# Substitutions in a minibinder against a Schistocerca methyltransferase-like protein

The starting design is a 70-residue, three-helix minibinder. Its second helix lies against the target, with the first and third helices adding contacts alongside. The target is electron transfer flavoprotein beta subunit lysine methyltransferase-like isoform X2 from Schistocerca, possibly just one domain of it.

Target sequence: MFRTTLFPRTMLVAITRYLLDNPKTVCGFHVLDVGSGSGACAIAAAKAGAQSVTADDIDPVAGEAILLNCSLNQVNVNVSLNDIIGKTCFEWDIILLGDVLYDTEFAQRLQPWIKSLQNVGKTIFVGDPGRHAMNVIPKGNLQLLATYSLPPQTNLENRGFSTAFVWKIL

Starting binder sequence: NRLEKIAKRFKKATPKTQEEIIELLEQFMDDAEEELEPYKGPEDEKERKEVLKELKEDFYEQAEHKLDRQ

All structures here are computed, and every effect on binding is calculated rather than measured.

The binder's Leu3, Leu25, Phe28, Phe59 and Tyr60 gather around Leu68 on a target helix. Binder Phe10 and Ile21 meet target Leu72 one turn further along, while binder Met29 and Ala32 cover target Ala65 and Val61. Among the polar contacts, binder Lys56 forms a salt bridge with target Glu64, and binder Glu26 hydrogen bonds to the backbone of target Arg9. Each step is compared with the parent, the best design up to that point.

Step 1. Gln18 to Ser and Glu19 to Ser, both in helix 2, sharply decrease predicted affinity. In the parent, Gln18 has no consistent partner and Glu19 only grazes target Thr4, yet the variant cannot be placed reliably on the target. The contacts do not explain this, although two serines may weaken the helix.

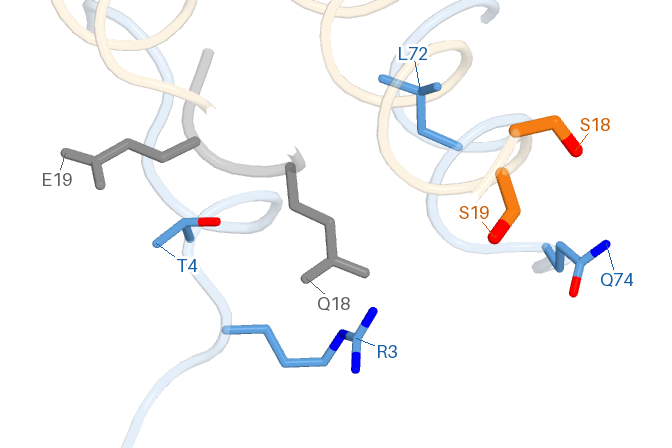
Gln18 to Ser and Glu19 to Ser overlaid on the parent's pose, with old side chains in gray, new ones in orange, and target Arg3, Thr4, Leu72 and Gln74 in blue. Each close-up shows one of several predicted models, with close polar atoms joined by dashes; some don't hold up in repeat predictions, and the text doesn't count them.

Step 2. With Glu19 to Tyr and Phe59 to Ser, the design is predicted to bind far more weakly. Phe59, in helix 3, rests against target Leu68, and a small polar serine is a poor replacement for that hydrophobic cover. No dependable binding mode emerges, and the effects of the two substitutions cannot be separated.

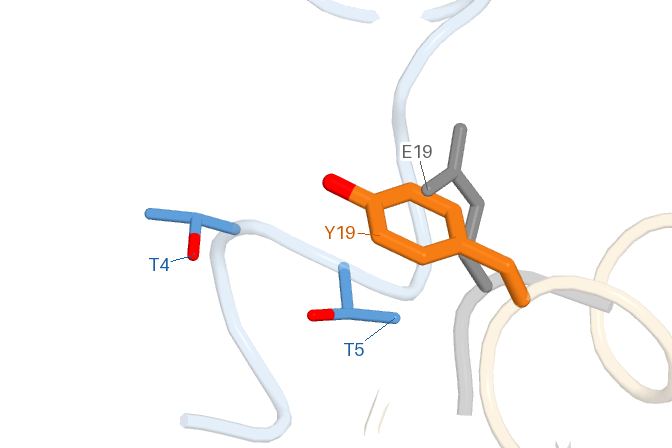
Glu19 to Tyr, with target Thr4 and Thr5.

Step 3. Tyr60 to Leu, in helix 3, outperforms the parent in silico and is carried forward. The tyrosine lies against target Leu68, whereas the leucine has no persistent target contact in this model. No new contact accounts for the gain; leucine may simply fit the helical bundle better.

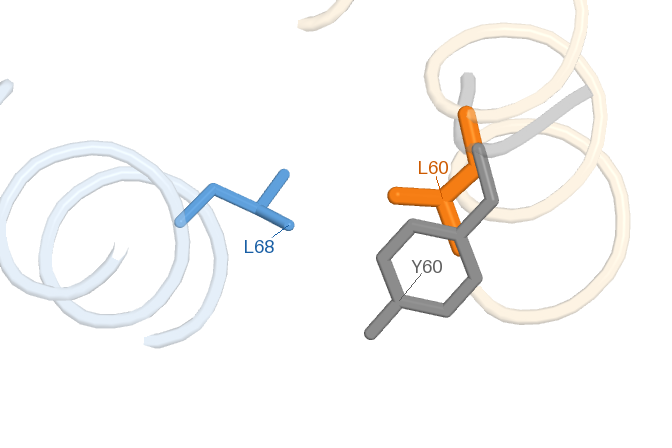
Tyr60 to Leu, with target Leu68.

Step 4. Lys11 to Arg, Glu26 to Arg, Leu52 to Met and Lys56 to Gln together are predicted to diminish binding greatly. In the parent, Glu26 contacts target Pro8 and hydrogen bonds to Thr10 and the Arg9 backbone, while binder Lys56 pairs with target Glu64 and leans on Leu68. Lys11 and Leu52 make only glancing contacts. The variant has no reliable placement, plausibly because it reverses the charge at position 26 and removes it at 56.

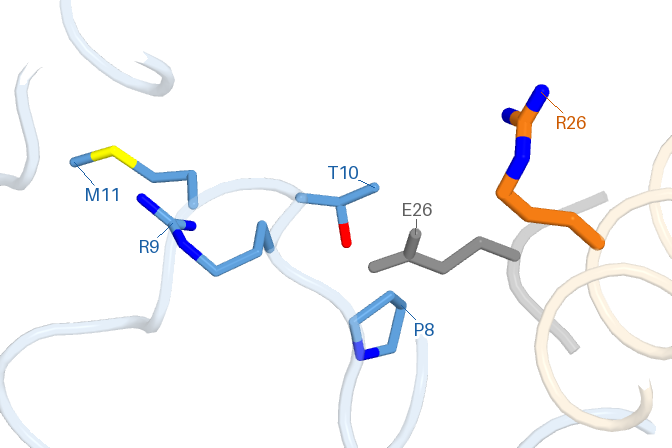
Glu26 to Arg, with target Pro8, Arg9, Thr10 and Met11.

Step 5. The variant carrying Leu3 to Ala, Phe10 to Tyr, Met29 to Leu and Lys56 to Val is expected to be a much weaker binder. All four original residues touch the target: Leu3 at Leu68 and Ser71, Phe10 at Thr5 and Leu72, Met29 at Ser38 and Ala65, and Lys56 at Glu64 and Leu68. Valine cannot keep the salt bridge, but the complex is too uncertain to reveal new contacts, and any of the four could contribute.

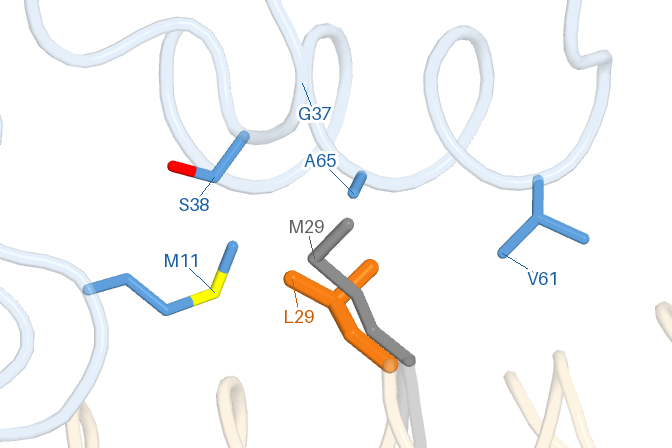
Met29 to Leu overlaid on the parent's pose, with target Met11, Gly37, Ser38, Val61 and Ala65.

Step 6. Lys11 to Arg, Phe28 to Tyr, Lys56 to Ala and Phe59 to Tyr give a design that underperforms by a wide margin in silico. Both parent phenylalanines touch target Leu68, and Phe28 also covers target Glu64 and Ala65. Added hydroxyls may be hard to bury there, and alanine gives up the charge that pairs with Glu64. These remain inferences, since the variant's position on the target is unresolved.

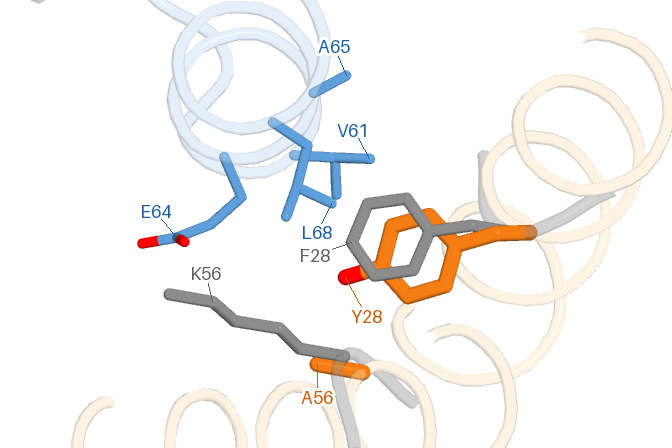
Phe28 to Tyr and Lys56 to Ala overlaid on the parent's pose, with target Val61, Glu64, Ala65 and Leu68.

Step 7. Phe59 to Met alone causes a large decrease in predicted affinity. Methionine still reaches target Leu68, but the binder shifts. Its Ile21 leaves target Leu72, and its Leu25 moves from target Ala65 and Asn69 to Leu72. New contacts from binder Met29 and Glu33 to target Arg9 do not compensate. The rigid ring appears to hold the binder in register in a way that a flexible chain does not.

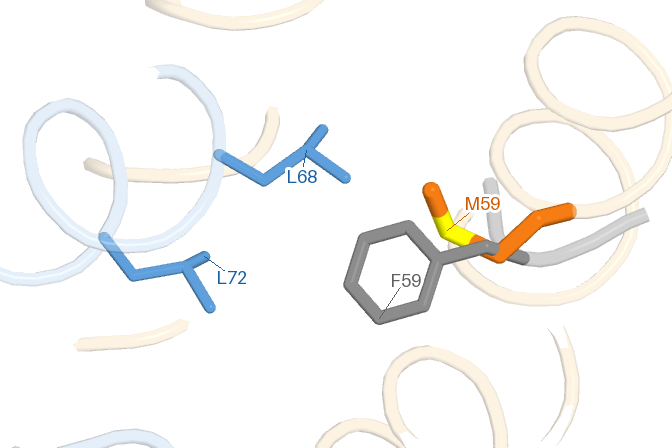
Phe59 to Met, with target Leu68 and Leu72.

Step 8. After Ala7 to Gly, Gln18 to Asn, Ile21 to Val and Glu26 to Pro, the design is predicted to bind much more weakly. Ala7 and Gln18 only brush the target in the parent. Valine shortens the side chain that meets target Leu72, while proline cannot make the glutamate's hydrogen bonds to target Arg9 and Thr10 and probably distorts helix 2. No trustworthy bound structure is available to distinguish these effects.

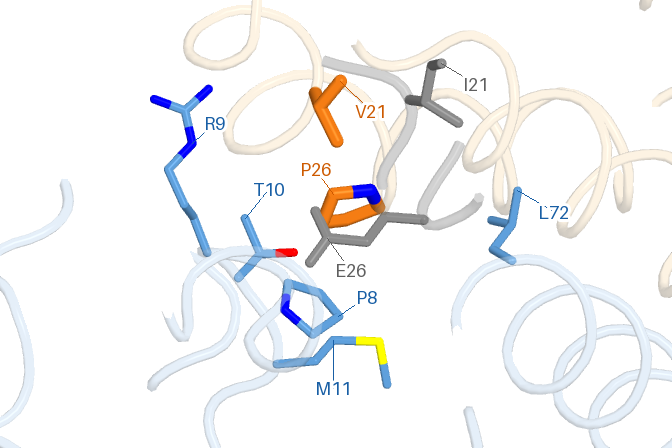
Glu26 to Pro and Ile21 to Val overlaid on the parent's pose, with target Pro8, Arg9, Thr10, Met11 and Leu72.

Step 9. Phe10 to Asp with Glu19 to Phe is predicted to diminish binding. Phe10, in helix 1, sits against target Thr5 and Leu72, whereas the short, charged aspartate scarcely reaches Leu72. In this parent Glu19 forms a salt bridge with target Arg9, and the phenylalanine replacing it finds no lasting partner. Either loss could underlie the result.

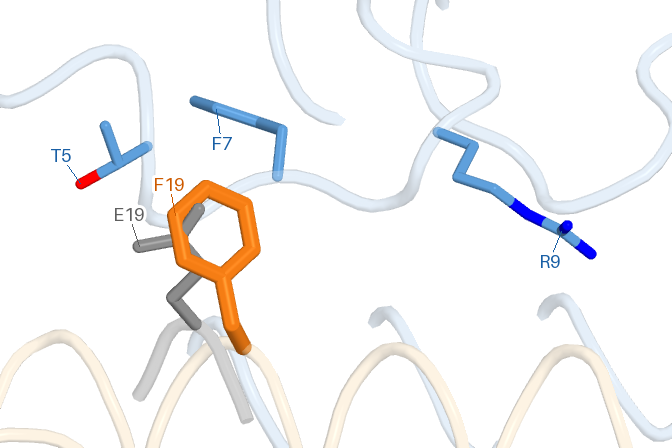
Glu19 to Phe, with target Thr5, Phe7 and Arg9.

Step 10. Ile21 to Leu, in helix 2, underperforms heavily in silico. Firm contact with target Leu72 dwindles to a light touch, and the binder changes position. The two side chains are equal in size and similarly hydrophobic, so the location of the branch seems to matter here.

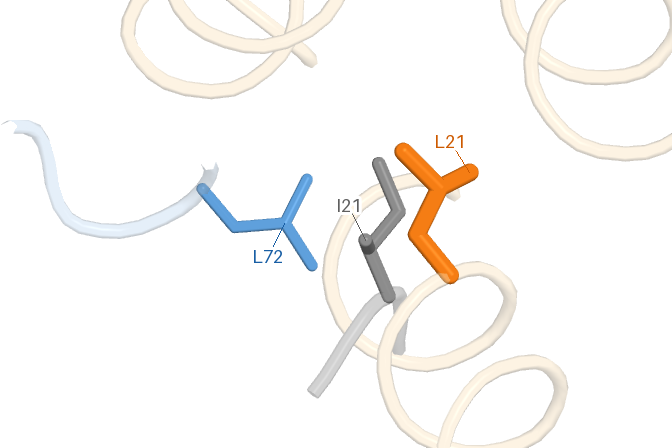
Ile21 to Leu, with target Leu72.

Step 11. Combining Glu23 to Arg, Glu26 to Lys, Met29 to Gly and Lys56 to Ile decreases predicted affinity steeply. Glu23 has no regular contact to lose. However, lysine at 26 would bring a positive charge toward target Arg9, glycine removes the side chain covering target Ser38 and Ala65, and isoleucine cannot pair with target Glu64. These changes may compound, and the model finds no convincing placement.

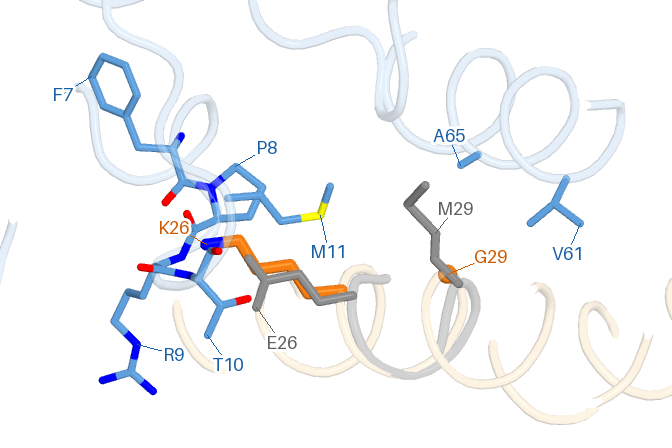
Glu26 to Lys and Met29 to Gly overlaid on the parent's pose, with target Phe7, Pro8, Arg9, Thr10, Met11, Val61 and Ala65.

Step 12. Phe10 to Arg, Glu23 to Asn, Leu52 to Tyr and Phe59 to Tyr yield what is expected to be a far weaker binder. Judged from the parent, since the variant's orientation is uncertain, arginine would place a charge beside target Leu72, and Tyr59 a hydroxyl near target Leu68. Tyr52 adds bulk where leucine just skims target Val61 and Glu64. No single cause is isolated.

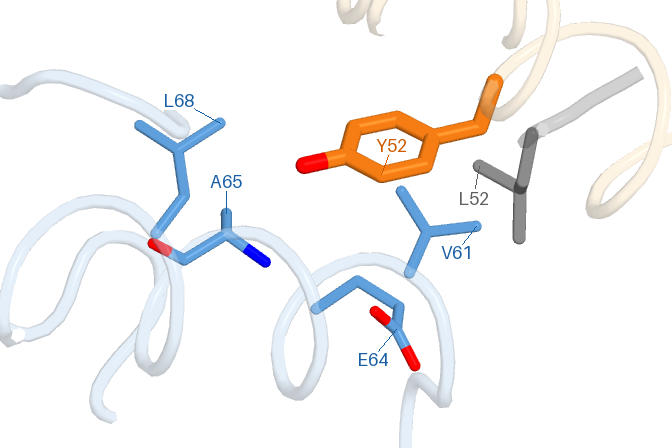
Leu52 to Tyr, with target Val61, Glu64, Ala65 and Leu68.

Step 13. Phe28 to Leu, in helix 2, is predicted to diminish binding severely. The ring spans target Glu64, Ala65 and Leu68, while leucine retains only a faint contact with Leu68. This stretch of the target helix appears to need a broad side chain as well as a hydrophobic one.

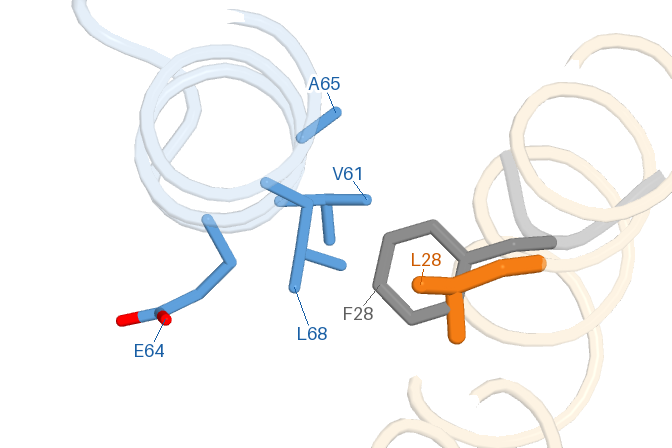
Phe28 to Leu, with target Val61, Glu64, Ala65 and Leu68.

Step 14. With Leu3 to Pro and Ile22 to Tyr, predicted affinity increases, and both substitutions enter the parent. Near the start of helix 1, proline gives up leucine's contact with target Leu68 and only grazes Ser71. Ile22 lies against target Thr5 and Pro8, whereas the longer tyrosine hydrogen bonds to target Asn73. Elsewhere, binder Ala7 meets target Gln74, binder Leu52 meets target Glu64, and binder Glu33 comes close to the like-charged target Asp59. The new hydrogen bond is a plausible contributor, but neither substitution is tested alone.

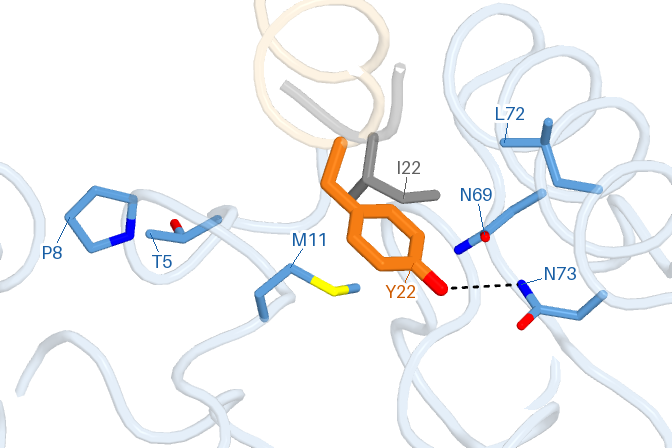
Ile22 to Tyr, with target Thr5, Pro8, Met11, Asn69, Leu72 and Asn73.

Step 15. The design with Ala7 to Gly, Pro15 to Glu, Glu26 to Asp and Glu33 to Arg is predicted to bind more tightly and becomes the parent. Arg33 turns the like-charge approach to target Asp59 into a salt bridge and also rests on target Val61. Asp26 keeps the negative charge, exchanging contact with target Arg9 for close contact and a hydrogen bond with Thr10. Gly7 loosens alanine's contacts with target Leu72 and Gln74, and position 15 has no stable partner in either form. Better charge pairing may explain the gain, though the credit belongs to the set.

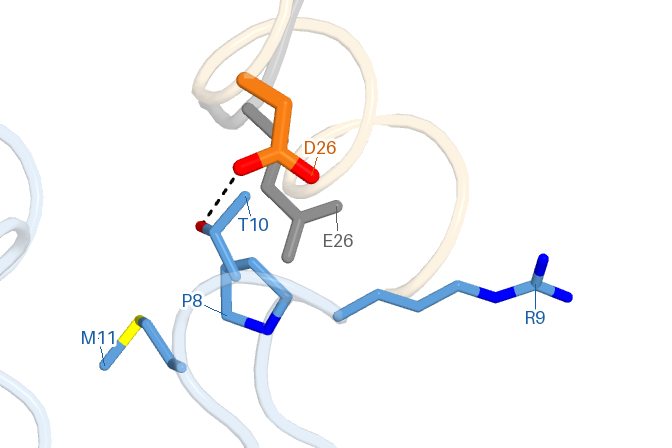
Glu26 to Asp, with target Pro8, Arg9, Thr10 and Met11.

Step 16. Gly7 to Ala, Glu15 to Pro, Glu19 to Lys and Tyr22 to Ile greatly decrease predicted affinity, so the parent stands. Its Tyr22 touches target Leu6, Phe7, Pro8 and Leu72 and hydrogen bonds to Asn73, whereas isoleucine merely brushes target Asn69 and Leu72. Binder Asp26 also loses its hydrogen bond to target Thr10. Ala7 regains contact with target Leu72 and Gln74, and positions 15 and 19 have no sustained contact before or after. Loss of the tyrosine is the most visible explanation, although the other substitutions may contribute.

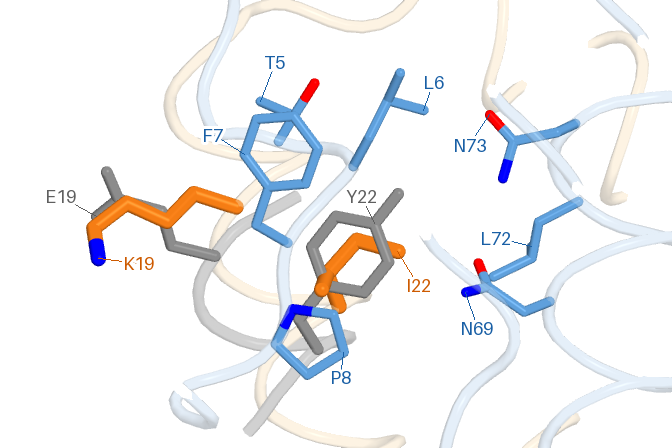
Tyr22 to Ile and Glu19 to Lys, with target Thr5, Leu6, Phe7, Pro8, Asn69, Leu72 and Asn73.

The best design overall comes from step 15. It carries Leu3 to Pro, Ala7 to Gly, Pro15 to Glu, Ile22 to Tyr, Glu26 to Asp, Glu33 to Arg and Tyr60 to Leu. It far outperforms the starting design in silico, and its interface is modelled with confidence.

Final binder sequence: NRPEKIGKRFKKATEKTQEEIYELLDQFMDDAREELEPYKGPEDEKERKEVLKELKEDFLEQAEHKLDRQ

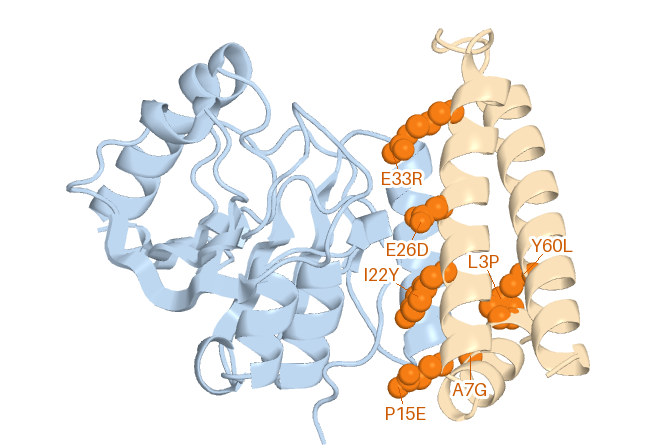
The final complex, with the target in pale blue, the binder in pale orange, and side chains that differ from the start as orange spheres.

The predictions favor a binder that covers the target helix from Val61 to Leu72 with closely fitted hydrophobic side chains. The clearest evidence is for binder Ile21, Phe28 and Phe59, where even conservative single substitutions are very costly. Binder Phe10, Leu25, Met29, Ala32 and Leu52 complete this surface. Leucine is preferred to tyrosine at position 60, and it touches target Leu68 in the final model.

Around that core, the predictions favor a tyrosine at binder position 22 reaching the target's Leu6 to Pro8 loop and Asn73, an acidic residue at 26 beside target Thr10, and positive residues at 33 and 56 facing target Asp59 and Glu64. These preferences are less certain because they rest on combined substitutions. The models argue against shrinking or reshaping the core side chains at 21, 28 and 59 and, more tentatively, against a charge at 10, a basic residue or proline at 26, and losing the lysine at 56.